# Side-chain variation in an antibody Fv against a bacterial glutaredoxin

## The starting design

The starting design was an antibody Fv that sat against helices and neighbouring loops of a bacterial glutaredoxin. All structures were modelled, and all binding outcomes were predicted from them rather than measured. Residues are numbered sequentially along each chain.

Target: MKVLIYTKDNCIWCDRAKILLDSKKISYNEIDLSDDSERLKFYEKIGDNVKTVPQVFIDDKRIGGFQDLKVFLDE

Starting design: VH: EVQLVQSGAEVKKPGSSVKVSCKASGGNFLLAPISWVRQAPGQGLEWMGVIFLLLGRTNYAQKFQGRVTITADESTSTAYMELSSLRSEDTAVYYCARPELFSFNFDYWGQGTLVTVSS VL: NFMLTQPHSVSESPGKTVTISCTRSSGSIGSIYVQWYQQRPGSAPTTVIYEDNKRPSGVPDRFSGSIDSSSNSASLTISGLKTEDEADYYCQSTDIITQQEVFGGGTKLTVL

Predicted starting complex, target first:
């Protein structure tokens, strides 16, 4: 399982997502989008009205944010 | 189980500050966010802000930005909410609340602290 | 932030069914979970529905929650009303963009 999470500083929901992954003993790579311009470029590239972090990808498929991750892992 | 015990009622004058405490027991204090929610007499619930203790992150409702400060002391498992420049409209019951780990709802609530602002 | 709008009050007789609505002002109601709280006078709120339609342990199955994407609203339905159900009810959701929690204005349920 390949997990990639996009985050930024001062993001409680990003922290909760990482703690959730850790609680399931799932390794992940983190890409820091704390720079506003890089984060806005990311949103533009992703499309689908994405305007938030965290954003989680599993095996190159976008799962979504914290709620989507929780749903995915509860399955 | 998790219990949240708040400090006692306070009477304050306009222009002063109040600091309400919320002591947690029976759970992992670091891993769940603690929110503060107030309720004026006969009014609805109003979210004020949150602290996530692990990294000391806070977020405040825009209405309270600049007047509210939420802090925590890990060694005593106690969160604090300080509201400054008090007005009569700040008369309310102040609650601390937190979720189960990874839940979205406020599963645990303190008993509430009545703060009365009067001249 | 978006707003959650509830009716100010509802009333119904014991044994009947009541539905309390919670309409979201902007963005989709289905984009993030909705919670429902019951509050009796002098007490802190307690959860009756979480994650749109789930009940905590100890909450009777006559409490149910639903989402209606066409009206952009959540609903709390209480069937077989009992006098003990008389309370204030609040919906709540999260604005993920601003990382803020949003409560509805609350609904006073009277059981006549």

Heavy-chain Phe102 and Phe104, in CDR-H3, together covered target Trp13, Ile19, Leu20, Ser23, Phe66 and Gln67. In CDR-H2, heavy-chain Phe52 lay along target Ile12, Asp15, Arg16 and Ile19, while heavy-chain Arg57 formed a salt bridge with Asp15. The light chain met target Gln67 through CDR-L1, Lys70 through CDR-L2 and Trp13 through CDR-L3. Each step mutated the best design so far, termed the template.

## Heavy-chain Phe102Val + light-chain Ile32Ser

This variant's predicted binding was far weaker than the template's. Heavy-chain Phe102 had contacted target Ile19, Leu20, Ser23 and Phe66, and light-chain Ile32 had met target Gln67. The variant could not be placed reliably; lost hydrophobic packing was a plausible cause, but neither mutation was tested alone.

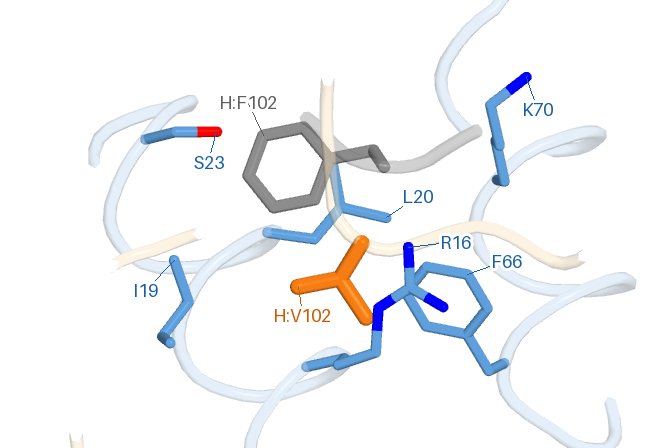
Heavy-chain Phe102Val overlaid on the template's pose, with the old side chain gray, the new one orange, and target residues including Ile19, Leu20 and Phe66 blue. In every panel, a dashed line is a polar contact in that particular model; only those that persist from model to model count as bonds in the text.

## Light-chain Ile96Leu

The Ile96Leu variant was predicted to bind better and became the template. This CDR-L3 residue kept target Trp13 but left Thr52, and light-chain Gln99 lost a hydrogen bond to the target Asn10 backbone. These losses did not explain the gain.

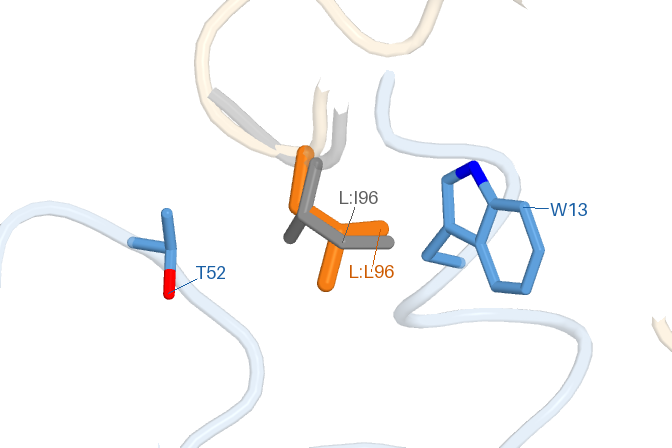
Light-chain Ile96Leu with target Trp13 and Thr52.

## Heavy-chain Ser103Tyr

Ser103Tyr in CDR-H3 was expected to lower affinity. The backbone hydrogen bond to target Arg16 persisted, and tyrosine additionally reached target Lys70. Accommodating the rigid ring may have cost more than that contact returned.

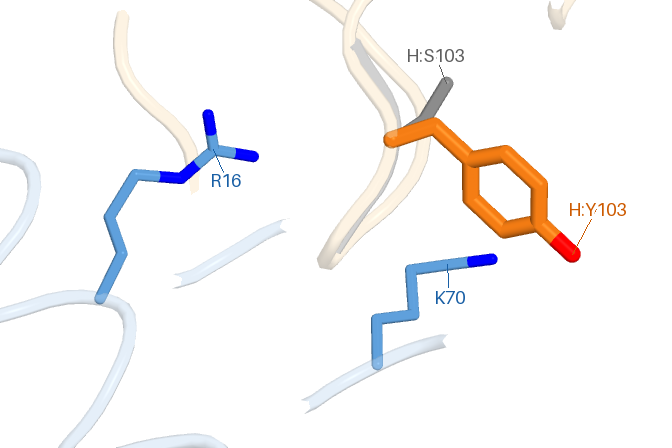
Heavy-chain Ser103Tyr with target Arg16 and Lys70.

## Heavy-chain Phe52Leu + light-chain Tyr33Trp

Against the template, this pair won by a wide margin on predicted binding and was carried forward. Heavy-chain Leu52 kept target Ile12 and Asp15 but released Ile19, which heavy-chain Leu31 took up. Light-chain Trp33 preserved the backbone hydrogen bond to target Gln67 and extended onto Lys70 and Val71. The broader indole plausibly covered this helix better, although the mutations' contributions were not separated.

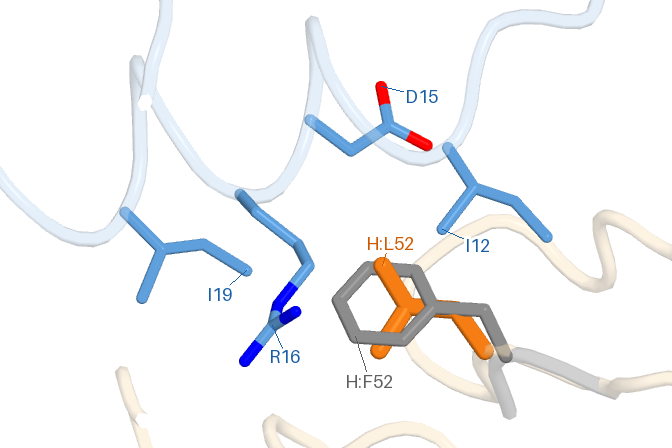
Heavy-chain Phe52Leu with target Ile12, Asp15, Arg16 and Ile19.

## Heavy-chain Pro33Leu + light-chain Leu96Ala

Introduced into the template, these mutations produced a loss in computed binding. Heavy-chain residue 33 still met target Arg16, and light-chain residue 96 still met target Trp13, but the salt bridge from light-chain Glu51 to target Lys70 disappeared. Alanine may also have offered Trp13 too little surface.

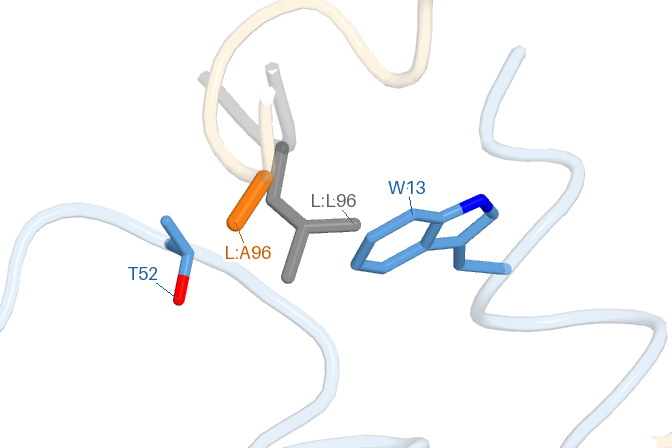
Light-chain Leu96Ala with target Trp13 and Thr52.

## Light-chain Gln99Tyr

Taken on its own, Gln99Tyr appeared to disfavor modelled binding. Tyrosine retained target Cys11 and Trp13 and added Lys8, but gave up glutamine's hydrogen bond to the Ile12 backbone. That polar link probably mattered more than extra bulk.

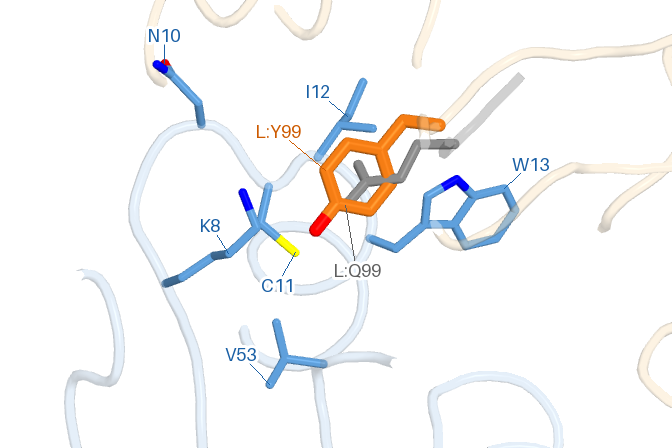
Light-chain Gln99Tyr with target Lys8, Cys11, Ile12 and Trp13.

## Light-chain Trp33Leu

The next step assessed Trp33Leu, whose predicted binding was much weaker than the template's. Leucine still touched target Gln67 but lost the backbone hydrogen bond to it and no longer reached Lys70 or Val71. A branched side chain seemed a poor substitute for a flat ring here.

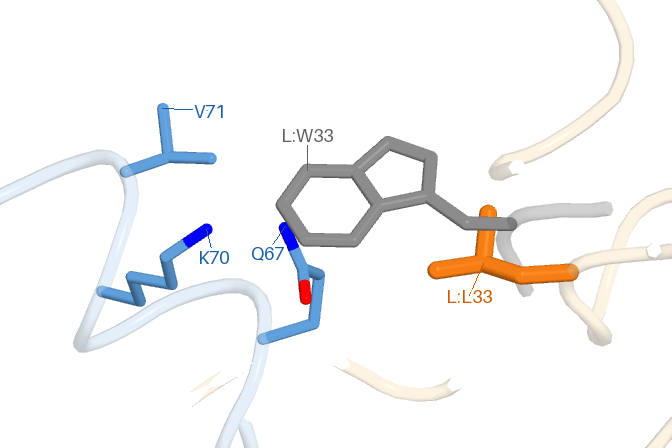
Light-chain Trp33Leu with target Gln67, Lys70 and Val71.

## Heavy-chain Thr58Tyr + Phe104Tyr

This variant was predicted to bind worse. Heavy-chain residue 58 stayed marginal to target Asn10 and Ile12, while heavy-chain Tyr104 kept target Trp13, Phe66 and Gln67 and added a hydrogen bond to the Gln67 backbone. Stripping water from the new hydroxyl may have outweighed that bond, though neither mutation was isolated.

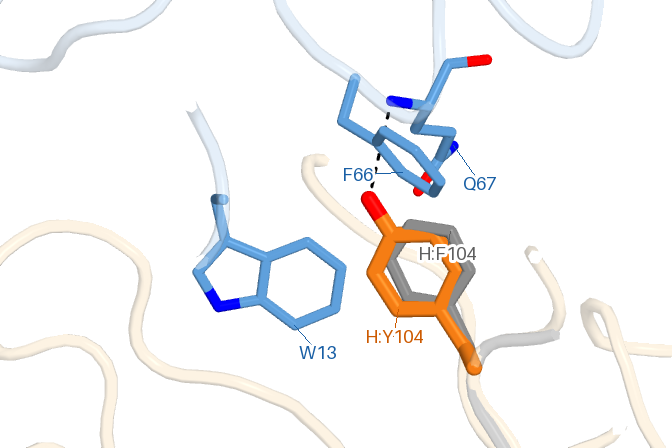
Heavy-chain Phe104Tyr with target Trp13, Phe66 and Gln67.

## Heavy-chain Thr58Glu

Thr58Glu was expected to leave affinity intact. Threonine had grazed target Asn10 and Ile12, and glutamate grazed only Ile12, so the charge presumably remained solvated at the rim. As with any tie, the template was retained.

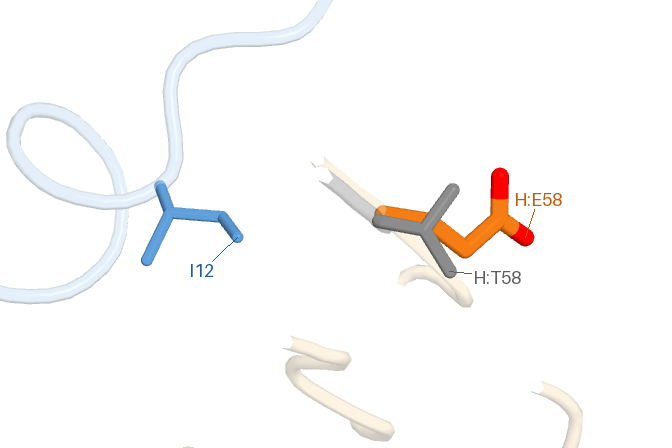
Heavy-chain Thr58Glu with target Ile12.

## Heavy-chain Arg57Gln + Leu101Val

Against the template, this pair tied on predicted binding. Heavy-chain Gln57 kept target Ile12 but lost Asn10, Cys11 and the Asp15 salt bridge, which may have been worth little, as exposed ion pairs often are. Heavy-chain Val101 preserved the backbone hydrogen bond to target Arg16.

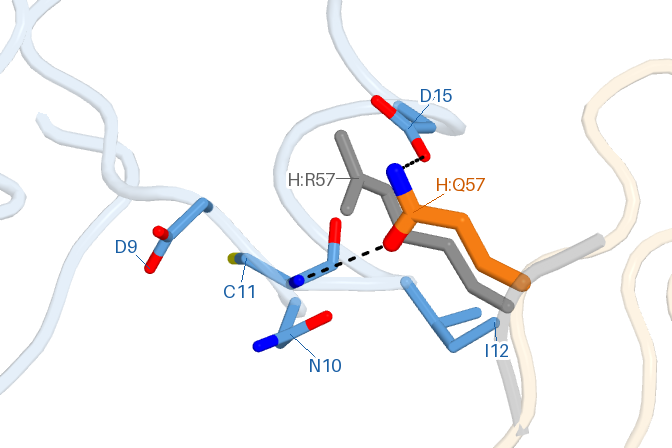
Heavy-chain Arg57Gln with target Asn10, Cys11, Ile12 and Asp15.

## Heavy-chain Asn59Asp

Introduced into the template, Asn59Asp produced no net change in computed binding. These similarly sized side chains both merely brushed target Ile12, consistent with a peripheral position tolerant of charge.

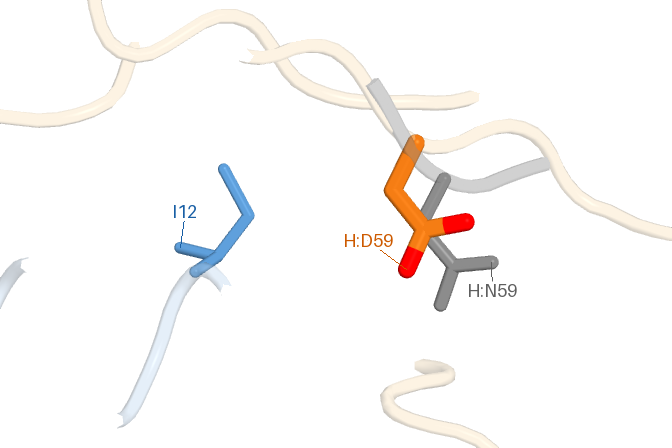
Heavy-chain Asn59Asp with target Ile12.

## Heavy-chain Arg57Thr + light-chain Trp33Phe

Taken together, these mutations appeared neutral for modelled binding. Heavy-chain Thr57 replaced the salt bridge to target Asp15 with a hydrogen bond. Light-chain Phe33 lost target Lys70 but kept Val71 and the backbone hydrogen bond to Gln67, suggesting that a smaller ring could suffice.

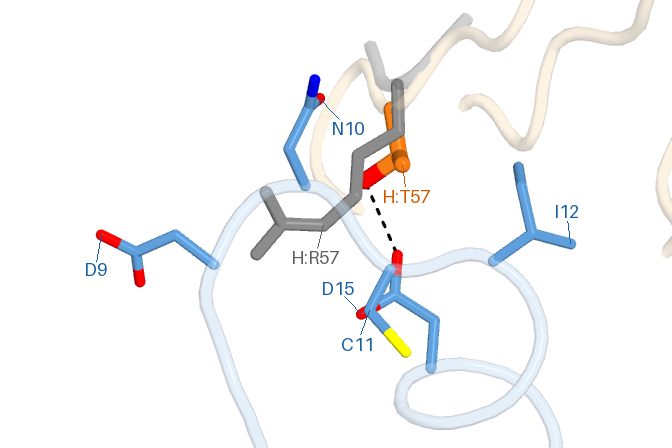
Heavy-chain Arg57Thr with target Asn10, Cys11, Ile12 and Asp15.

## Heavy-chain Leu101Ile + light-chain Trp33Asn

For this variant, predicted binding fell far below the template's. Heavy-chain Ile101 maintained the backbone hydrogen bond to target Arg16. Light-chain Asn33 gained a hydrogen bond to target Gln67 but abandoned Lys70 and Val71. The parallel with Trp33Leu made the missing ring the likelier cause.

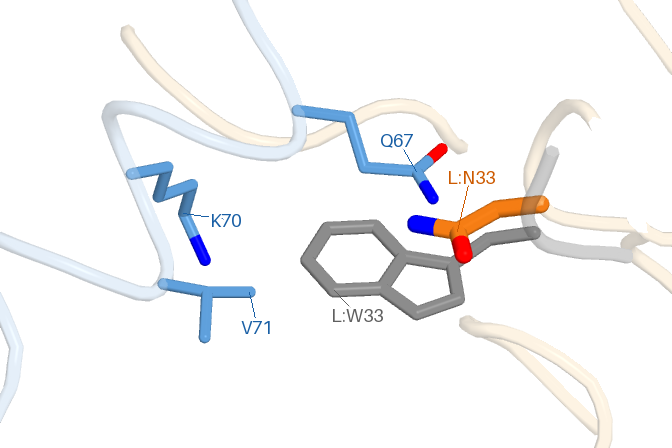
Light-chain Trp33Asn with target Gln67, Lys70 and Val71.

## Heavy-chain Leu31Glu

The Leu31Glu variant was predicted to bind about equally well. This CDR-H1 residue still rested against target Ile19, perhaps because glutamate's methylene groups could stand in for leucine while its charge faced solvent.

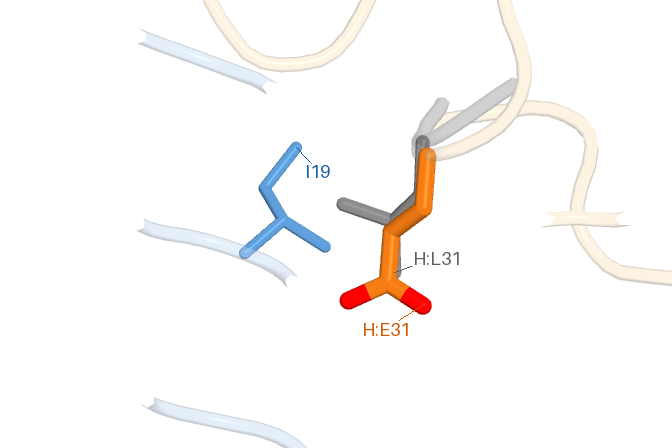
Heavy-chain Leu31Glu with target Ile19.

## Heavy-chain Pro33Leu + Pro99Thr

This pair was expected to raise affinity and entered the template. As with the prolines, heavy-chain Leu33 contacted target Arg16 and heavy-chain Thr99 only skirted it. Target Ile19 passed from heavy-chain Leu31 to Leu101, and heavy-chain Leu55 gained target Asp15, while packing against target Lys70 diminished. Removing the prolines may have let the loops resettle. Pro33Leu had earlier accompanied a loss, so it could not be credited alone.

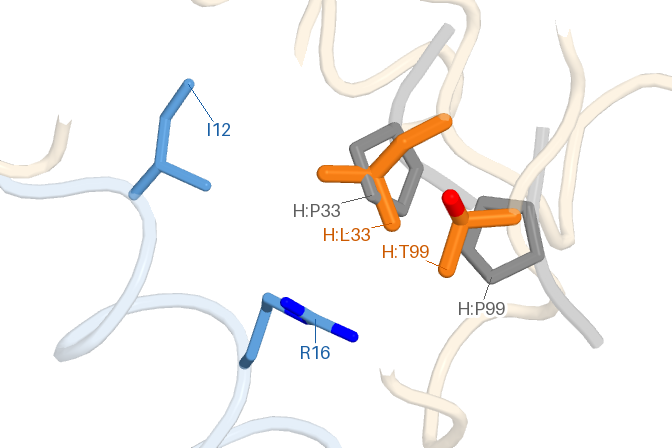
Heavy-chain Pro33Leu + Pro99Thr with target Ile12 and Arg16.

## Light-chain Ile32Gln + Trp33Phe

Against the new template, these mutations drew level on predicted binding. Light-chain residue 32 remained peripheral, and light-chain Phe33 reproduced tryptophan's contacts with target Gln67 and Val71. Although neighbouring contacts shifted, phenylalanine again seemed adequate.

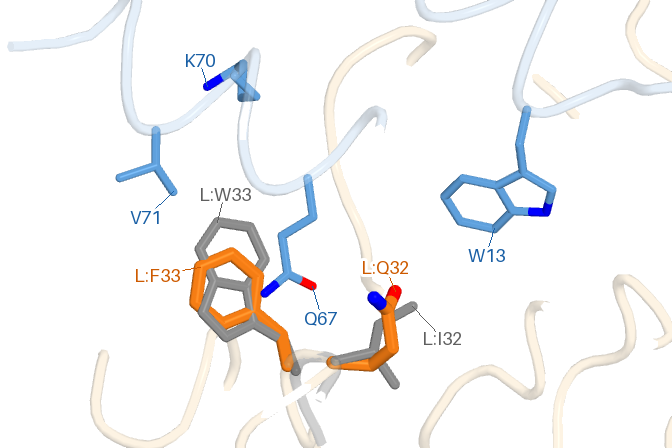
Light-chain Ile32Gln + Trp33Phe with target Trp13, Gln67, Lys70 and Val71.

## Heavy-chain Leu33Tyr + Leu52Tyr

Introduced together, these tyrosines produced a large loss in computed binding. Heavy-chain Tyr33 still met target Arg16, but heavy-chain Tyr52 kept only target Ile12, and both it and heavy-chain Arg57 lost packing against target Asp15. The paired rings may have crowded this helix.

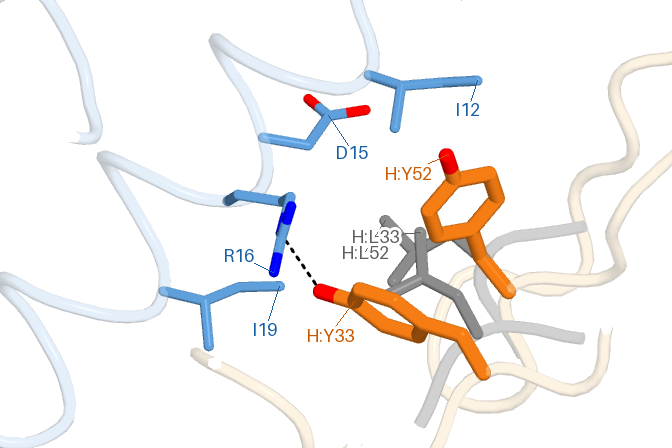
Heavy-chain Leu33Tyr + Leu52Tyr with target Ile12, Asp15, Arg16 and Ile19.

## Heavy-chain Asn59Asp + Ser103Lys

Taken as a pair, these mutations appeared neutral for predicted binding. Heavy-chain Asp59 stayed at the fringe of target Ile12, and heavy-chain Lys103 kept the backbone hydrogen bond to target Arg16, perhaps flexing aside where tyrosine could not. Light-chain Gln99 lost its hydrogen bond to the target Ile12 backbone, so that bond alone might not explain the Gln99Tyr result.

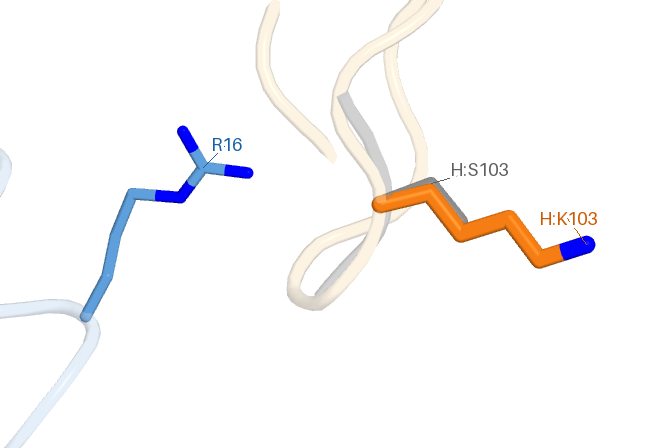
Heavy-chain Ser103Lys with target Arg16.

## The final design and the target's preferences

The best design combined heavy-chain Pro33Leu + Phe52Leu + Pro99Thr with light-chain Tyr33Trp + Ile96Leu. Its interface was confidently modelled, and its predicted binding far exceeded that of the start.

Final design: VH: EVQLVQSGAEVKKPGSSVKVSCKASGGNFLLALISWVRQAPGQGLEWMGVILLLLGRTNYAQKFQGRVTITADESTSTAYMELSSLRSEDTAVYYCARTELFSFNFDYWGQGTLVTVSS VL: NFMLTQPHSVSESPGKTVTISCTRSSGSIGSIWVQWYQQRPGSAPTTVIYEDNKRPSGVPDRFSGSIDSSSNSASLTISGLKTEDEADYYCQSTDLITQQEVFGGGTKLTVL

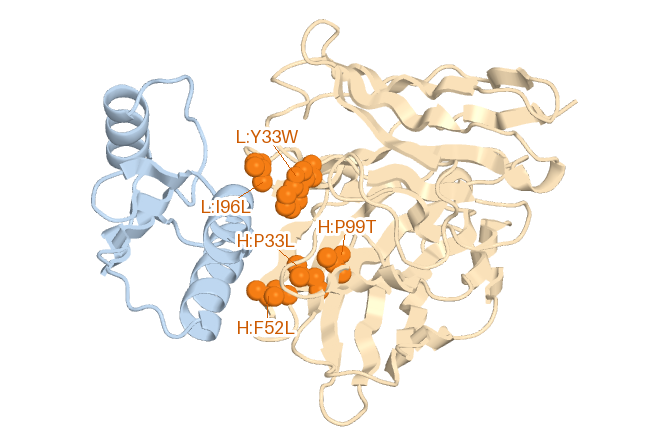
The final complex, with the target pale blue, the binder pale orange, and side chains that differ from the start as orange spheres.

The predictions most clearly favored tryptophan or phenylalanine at light-chain 33, against target Gln67 and Val71. They also supported keeping phenylalanine at heavy-chain 102 and 104 over the hydrophobic surface around target Phe66, although that evidence came from paired mutations. Near target Trp13, they preferred leucine at light-chain 96 and glutamine at light-chain 99. Along target Ile12, Asp15 and Arg16, they favored leucines at heavy-chain 33 and 52, accompanied by threonine at heavy-chain 99.

Heavy-chain 31, 57, 58 and 59 accepted polar or charged replacements without predicted benefit. The predictions argued against leucine or asparagine at light-chain 33, and against adding bulky polar rings around the interface: every variant that introduced tyrosine fared worse, even where it made new contacts.